The target was a bacterial DUF3224 family protein: MKKLISKLTLSLVLFLSFGMTAEAQLAKSGKFSGTFNAAGKALAMHMLGEAPVFILAEIFGGTTNDAGSGIFHMGSFKCTFANEVVQMPKTVGNGYCTVRDADGDLFTMRASEKGSLVGSAVGATTFVHGTGKYKGITGSGWYKGTPLPEIQPGTFQITATMGGTYKLP

The starting design was a helical minibinder of 77 residues: MDLRKMSREERAELLAEVKSYEGLSYQPPFVYAALAALFEAIEAGNGSNDPEEGGFDDETIDEIASALEQVLRRFRR

Folding the sequences together gives this model.
């Protein structure tokens, strides 16, 4: 009697305790800060003699959130970006970057950048599209990017800090 | 490296060296173009630190020098 009641009670307690391991939910709004690291290559360049004046590039990378969770954390991204040399070596640029998170949900930021062919860049971003849990996302951000050593001929590498705010409906 | 204090001969030799690394990576052509623009401004007598007067500010020259040092460290000899 006591052994049978004890086994039944233990099984029920374990079942109830097994329960509610919820994944971390994306907050409806918040600040974010993090890092991205990327590699890219030019798809096309327009030259004035030997001086590049317009560069269309593809850029691929990964993102992390400083909190160890939340928006951008463990994300993969692709950008399409165009830069114009406005006063050698200074550039202005615009592009779109889409991030895919671990659940396969997407969000897209438009970026506007001021930079250098041979140095750092700063940018302003806005959220312009989202799928799944990012549907209806709004907000804005910033980044400061710095070139990394080239790992493969014909490519460029970037590290950046970033931050901003977002809001979900 | 002080890019403003180079002789005409030193500038020409440096440009030729950086040009010789073209095709090895993405960086040498960009460094070449930036150096050429800086040296053309210096040759024209524009030592101004004001970009609106066609000069190069110190931050821009430091960026060019830093990128050049990366190219030289990687490819020289």
């Amino acid at each position: 009697m006591k052994k049978l009641i004890s086994k039944l009670t233990l099984s029920l307690v374990l079942f109830l305790s097994f329960g509610m391991t919820a994944e971390a939910q994306l907050a409806k709004s918040g600040k974010f800060s993090g890092t991205f690291n990327a590699a890219g290559k030019a798809l096309a360049m327009h030259m004035l003699g030997e001086a590049p004046v317009f560069i269309l590039a593809e850029i691929f990378g990964g993102t992390t959130n400083d909190a160890g969770s939340g928006i951008f954390h463990m994300g993969s991204f692709k950008c399409t970006f165009a830069n114009e040399v406005v006063q050698m070596p200074k550039t202005v640029g615009n592009g779109y970057c889409t991030v895919r998170d671990a659940d396969g949900d997407l969000f897209t930021m438009r970026a506007s950048e001021k930079g250098s062919l041979v140095g750092s860049a700063v940018g302003a971003t806005t959220f312009v599209h989202g799928t799944g849990k990012y549907k209806g996302i709004t907000g804005s951000g910033w980044y400061k990017g710095t070139p990394l050593p080239e790992i493969q001929p014909g490519t460029f590498q970037i590290t950046a800090t970033m931050g901003g705010t977002y809001k979900l409906p | 490296m002080d890019l403003r204090k180079m002789s005409r001969e030193e500038r020409a030799e440096l440009l030729a060296e950086v040009k010789s690394y073209e095709g090895l990576s993405y960086q040498p052509p960009f460094v070449y173009a930036a150096l050429a623009a800086l040296f053309e401004a210096i040759e024209a007598g524009n030592g101004s630190n004001d970009p609106e007067e066609g000069g190069f500010d110190d931050e821009t020259i430091d960026e060019i020098a830093s990128a050049l040092e990366q190219v030289l460290r990687r490819f020289r000899r």

The site combined strands and loops of the target. The binder's second helix lay against a largely nonpolar surface that included target Met45, Pro52, Ile55, Met88 and Leu117, while its fourth helix met target Pro89, Ser116 and Val118. The target's charged Glu50, Lys90 and Glu150 formed salt bridges with the binder. All structures and binding effects described here were predicted by computation, and none was measured in an experiment. Each mutant was made from the working design, meaning the best design found up to that point, and compared with it.

The Arg8Pro mutant scored about level with the starting design. Neither side chain at this position in the first helix made a lasting contact with the target. Binder Phe30 lost touch with target Ile55, and binder Ala34 with target Pro89, at no evident cost. The swap was not kept.

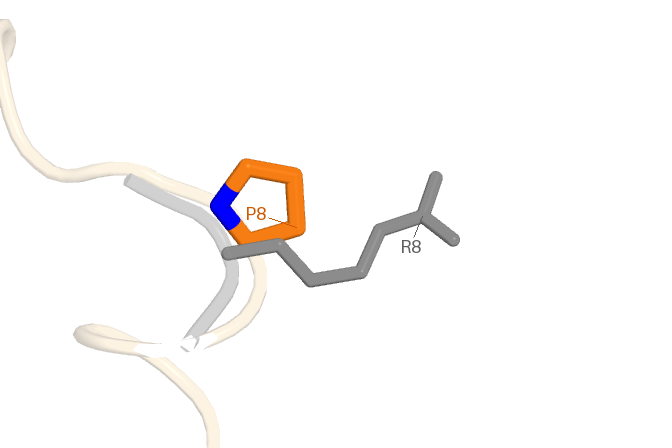
Arg8Pro, with the old side chain in gray and the new one in orange; target residues, blue in the close-ups, are too distant to appear here. Each close-up shows one of several predicted models, with close polar atoms joined by dashes; the discussion ignores those that don't recur across predictions.

Phe56Trp/Ala67Leu was a poorer predicted binder. Phe56, in a binder loop, had only grazed target Met88 and Pro89, while Ala67 in the fourth helix had rested against target Val118. Both swaps added bulk, so crowding was a plausible cause. However, the mutant could not be placed reliably on the target, and neither swap could be blamed individually.

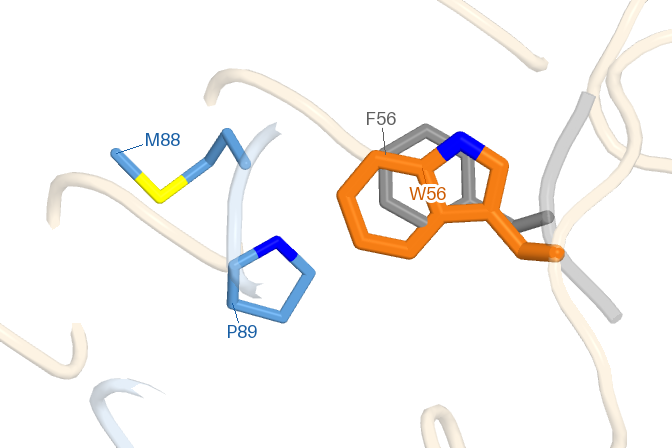
Phe56Trp beside target Met88 and Pro89.

Glu63Ala left predicted binding essentially unchanged. The glutamate had formed a hydrogen bond with target Ser116, whereas alanine merely brushed target Val118. This suggested that the bond contributed little overall, as often happens when polar groups can bond to water instead. The working design retained Glu63.

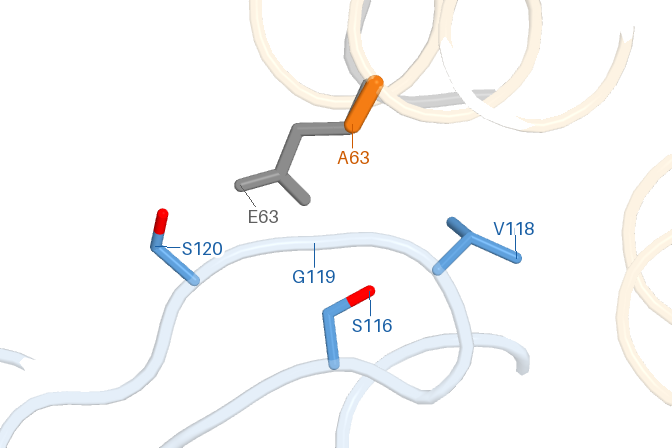
Glu63Ala with target Ser116, Val118, Gly119 and Ser120.

Glu63Gln also scored on a par with the working design and was set aside. Glutamine, similar to glutamate in shape but uncharged, preserved the hydrogen bond to target Ser116. Together with the alanine mutant, it implied that this position did not require a negative charge.

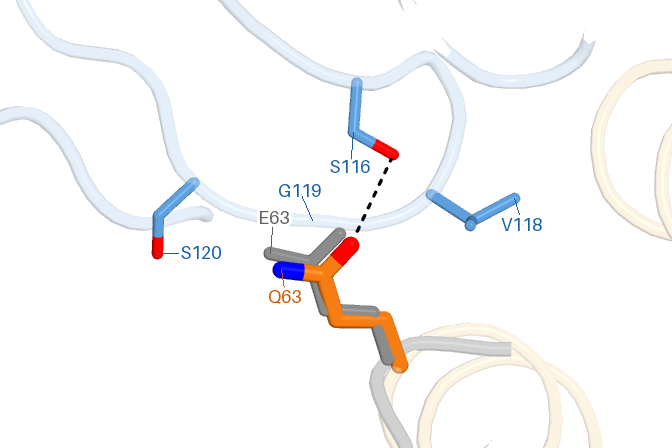
Glu63Gln near target Ser116 and Val118.

Leu24Lys/Glu63Gln made no appreciable difference to predicted binding. Binder Gln63 again bonded to target Ser116, and Lys24, like the leucine before it, only skimmed target Glu150 and Pro153. Placing a positive charge near an acidic residue had not been enough to create a salt bridge. Neither swap was kept.

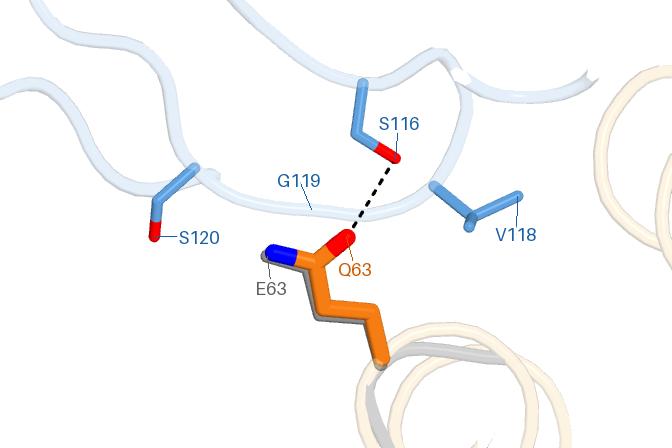
The Glu63Gln swap of Leu24Lys/Glu63Gln, with target Ser116, Val118, Gly119 and Ser120.

With Ala67Val, predicted binding was weaker. Alanine had fitted its methyl group against target Val118, and the valine mutant gave no dependable model of the complex. Since the earlier mutant containing Leu67 had also fared poorly, a reasonable inference was that the fourth helix approached the target too closely here for a larger side chain.

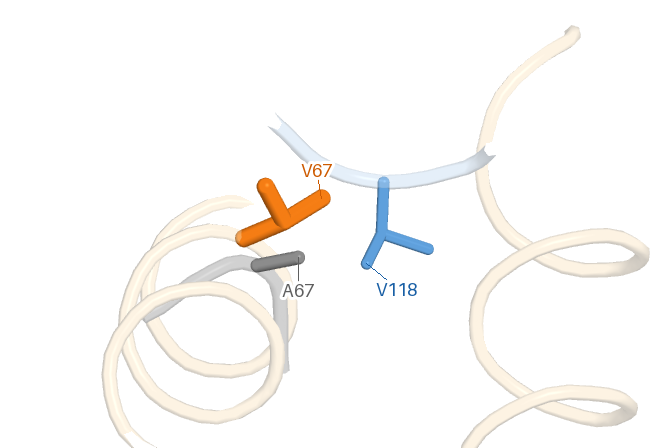
Ala67Val beside target Val118.

Tyr26Asp/Pro51Gln scored about the same as the working design. Binder Tyr26 had lain against target Ala42, Gly154, Thr155 and Phe156, with hydrogen bonds to the backbone of Ala42 and, from its own backbone, to target Glu150. Aspartate made only glancing contacts. The backbone hydrogen bond from binder position 51 to target Gln87 also disappeared, as did the bond from binder Ser25 to Glu150. The contacts did not explain why these losses cost so little, and the pair was not adopted.

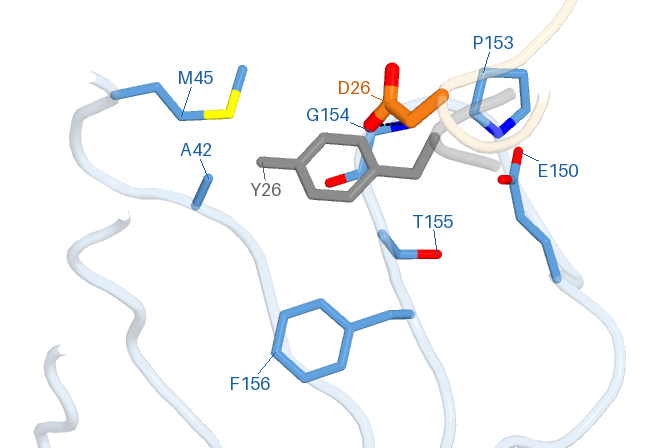
Tyr26Asp among target residues including Ala42, Glu150, Gly154, Thr155 and Phe156.

Pro29Met was a better predicted binder and became the working design. Proline had made no stable contact from this position in the second helix, but methionine reached target Met45. Binder Tyr26 also settled against Met45, although its backbone hydrogen bond to target Glu150 was lost. The long, flexible, nonpolar side chain probably helped by covering more of the hydrophobic surface on the target's strands.

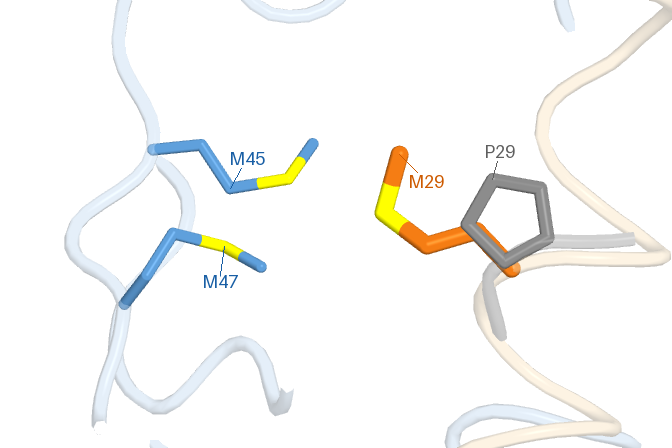
Pro29Met with target Met45 and Met47.

Glu63Tyr/Ile64Ala scored far below the new working design. Binder Glu63 had bonded to target Ser116 and binder Ile64 had pressed against target Pro89, but no trustworthy arrangement emerged for the mutant. Because position 63 had tolerated alanine and glutamine, losing its hydrogen bond was an unlikely explanation. The missing isoleucine packing, the bulky tyrosine or both could have been responsible.

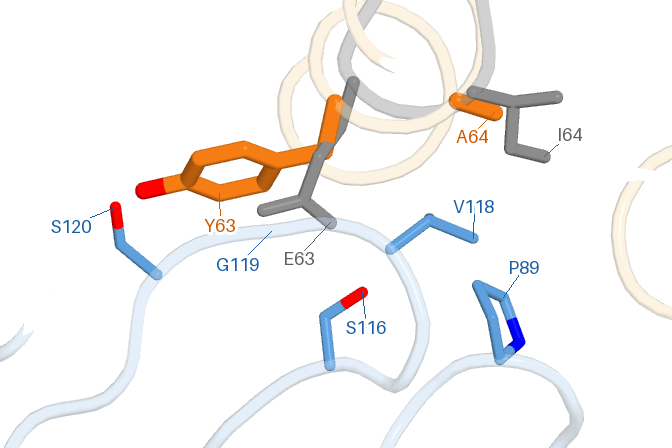
Glu63Tyr/Ile64Ala near target Pro89, Ser116 and Val118.

Lys19Arg/Glu22Arg gave stronger predicted binding, and both swaps were carried forward. Arg19 preserved the salt bridge that lysine had made to target Glu50. Binder position 22, previously without a stable contact, now lay against the same glutamate and formed a salt bridge of its own. Replacing a negative charge with a positive one near an acidic target residue was the likeliest source of the gain, although the swaps were not tested separately.

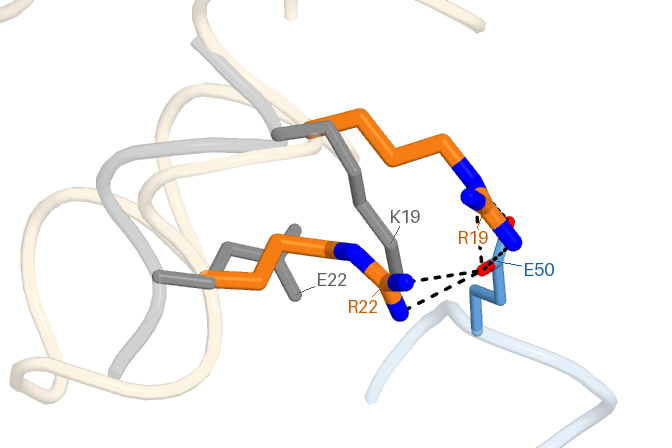
Lys19Arg/Glu22Arg with target Glu50.

Pro51Leu scored above the working design and was retained. The backbone of binder Pro51 had formed a hydrogen bond with target Gln87. Leucine made no persistent target contact, and the backbone of binder Gly54 bonded to Gln87 instead, while binder Ala34 lost its contact with target Pro89. Removing proline's constraint may have let the nearby backbone settle differently, but the contacts offered no clear reason for the improvement.

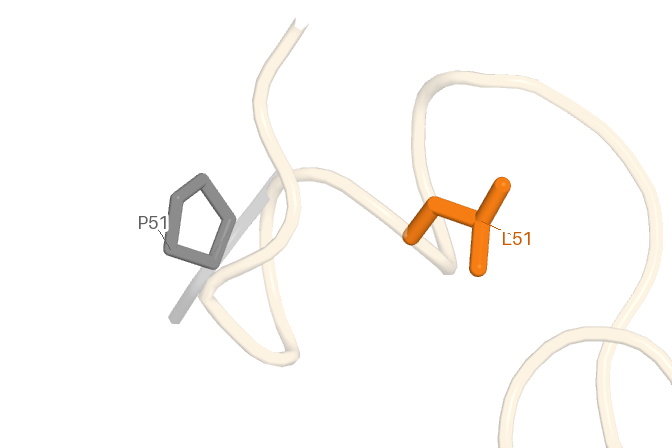
Pro51Leu, with the earlier binder superimposed on the new pose and no target residue near enough to show.

Phe30Ala was neither a better nor a poorer predicted binder. The phenylalanine ring had spanned target Met45, Pro52, Ile55 and Leu117, whereas alanine reached only Leu117. The contacts did not account for this tolerance, which showed that a well-surrounded side chain need not be indispensable in a prediction. Phe30 stayed in the working design.

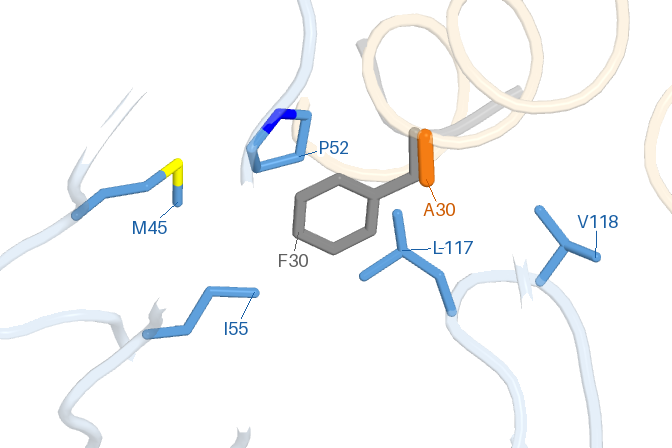
Phe30Ala with target Met45, Pro52, Ile55, Leu117 and Val118.

Predicted binding was stronger for Pro28Ala/Leu68Ala, which became the working design. Neither position held a stable target contact before or after the swaps. Elsewhere, binder Val31 and Ala67 now lay against target Val118, the latter restoring a contact seen at the start, and binder Thr60 gained a hydrogen bond to target Lys90. The effect thus appeared indirect, perhaps a small adjustment of the second and fourth helices, and could not be assigned to either swap alone.

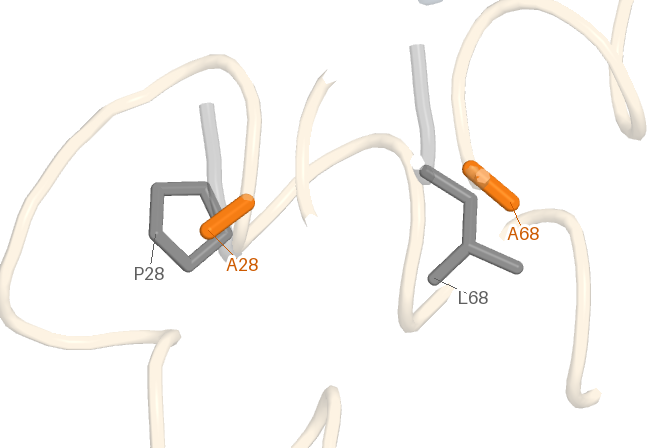
Pro28Ala/Leu68Ala, with no target residue close enough to be shown.

Met29Trp/Glu63Asp scored below the working design. Tryptophan kept the contact with target Met45, extended to Met47 and formed a hydrogen bond with the backbone of target Glu50. The shorter Asp63, however, lost the bond to target Ser116 and most of the contact that Glu63 by then made with target Val118. Binder Val31, Ala34 and Thr60 also lost their respective interactions with target Val118, Met88 and Lys90. Any local gain was apparently outweighed by loosening elsewhere, which either swap might have caused.

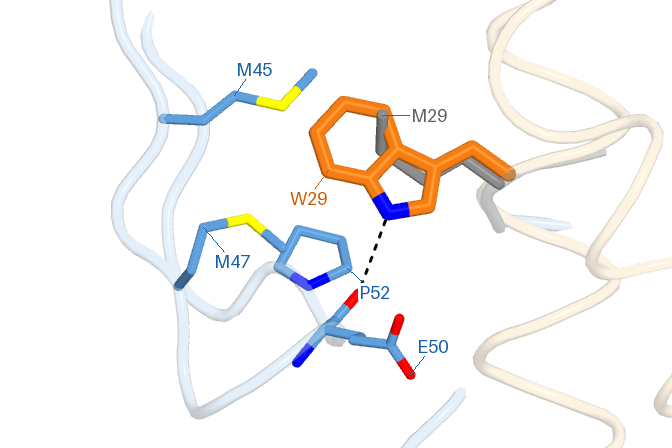
Met29Trp with target Met45, Met47, Glu50 and Pro52.

Phe30Glu was a poorer predicted binder. Of the ring's former partners, glutamate retained only target Leu117, and binder Val31 and Ala67 came away from target Val118. Alanine had been tolerated here in an earlier working design, so loss of the ring alone seemed an insufficient explanation. More probably the charge was at fault, since a carboxylate gives up favorable interactions with water when placed against a nonpolar surface.

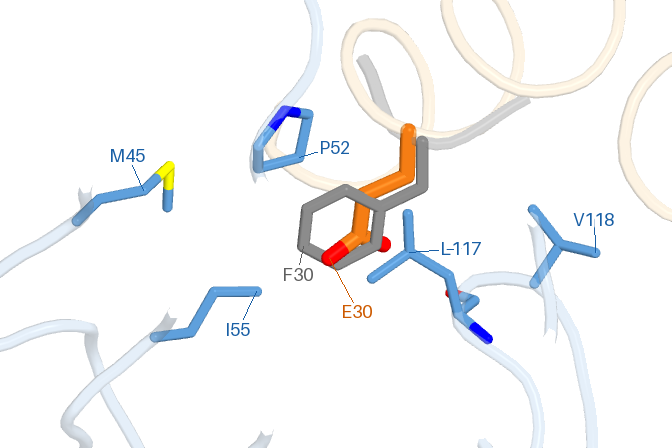
Phe30Glu near target Met45, Pro52, Ile55, Leu117 and Val118.

For Phe30His/Val31Leu, predicted binding was weaker. Histidine touched target Leu117 and formed a hydrogen bond with its backbone, but gave up the contacts with target Met45, Pro52 and Ile55. Leu31, though larger than valine, scarcely reached target Val118, and binder Ala34, Thr60 and Glu63 lost interactions too. The result was consistent with a polar residue being ill-suited to position 30, although the leucine might have shared the blame.

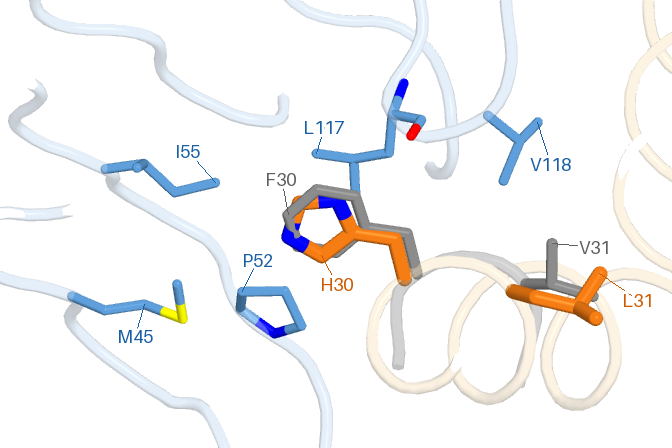
Phe30His/Val31Leu with target Met45, Pro52, Ile55, Leu117 and Val118.

Ala33Leu/Arg74Glu scored below the working design. Leu33 met the same target residues as alanine had, Ala51 and Met88. The charge reversal at binder position 74 removed the salt bridge to target Glu150 and may have introduced repulsion. The backbones of binder Tyr26 and Gln27 gained hydrogen bonds to Glu150, but among other shifts, binder Arg19 lost its salt bridge to target Glu50. The lost charge pairs offered a plausible explanation, though an effect of the larger leucine could not be excluded.

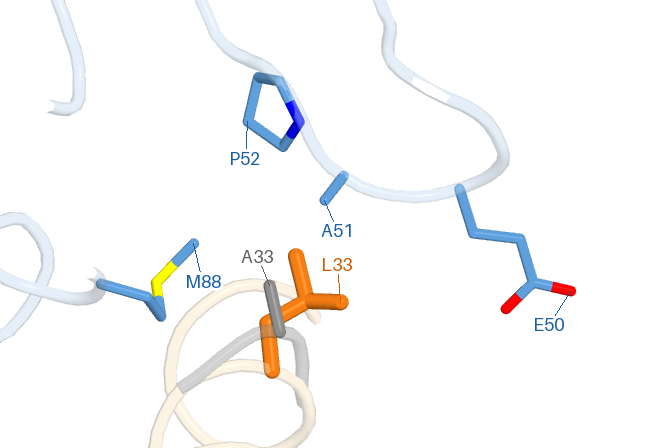
Ala33Leu with target Glu50, Ala51, Pro52 and Met88.

The best design overall carried Lys19Arg/Glu22Arg/Pro28Ala/Pro29Met/Pro51Leu/Leu68Ala. It was a far better predicted binder than the starting design, and its interface was modelled with confidence.

Its sequence was: MDLRKMSREERAELLAEVRSYRGLSYQAMFVYAALAALFEAIEAGNGSNDLEEGGFDDETIDEIASAAEQVLRRFRR

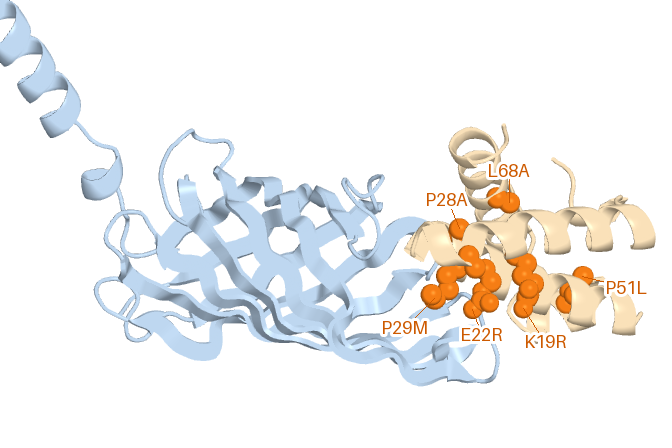
The whole final complex, with the target in pale blue, the binder in pale orange and the side chains that differ from the start as orange spheres.

For this target, the predictions favored a nonpolar center flanked by complementary charges. On the binder's second helix, Met29 and Phe30 covered the patch around target Met45, Val31 met target Val118, and alanines 33, 34 and 37 lay against target Met88. A flexible hydrophobic side chain suited position 29, while position 30 accepted either phenylalanine or alanine. On the fourth helix, the favored arrangement kept Thr60 and Ile64 against target Pro89 and a small Ala67 against target Val118. Positive side chains suited the target's glutamates: binder Arg19 and Arg22 paired with Glu50, which also received a hydrogen bond from binder Tyr32, and binder Arg74 paired with Glu150. Binder Tyr26 and the hydrogen bond from Glu63 seemed less important than their contacts suggested, whereas Pro51Leu and Pro28Ala/Leu68Ala helped without stable target contacts of their own.

The predictions argued most directly against a negative charge at binder position 30 and added bulk at position 67. Paired swaps also gave grounds for caution about reversing the charge at position 74, shrinking Ile64 beside a bulky residue at 63, and combining Trp29 with Asp63 or His30 with Leu31.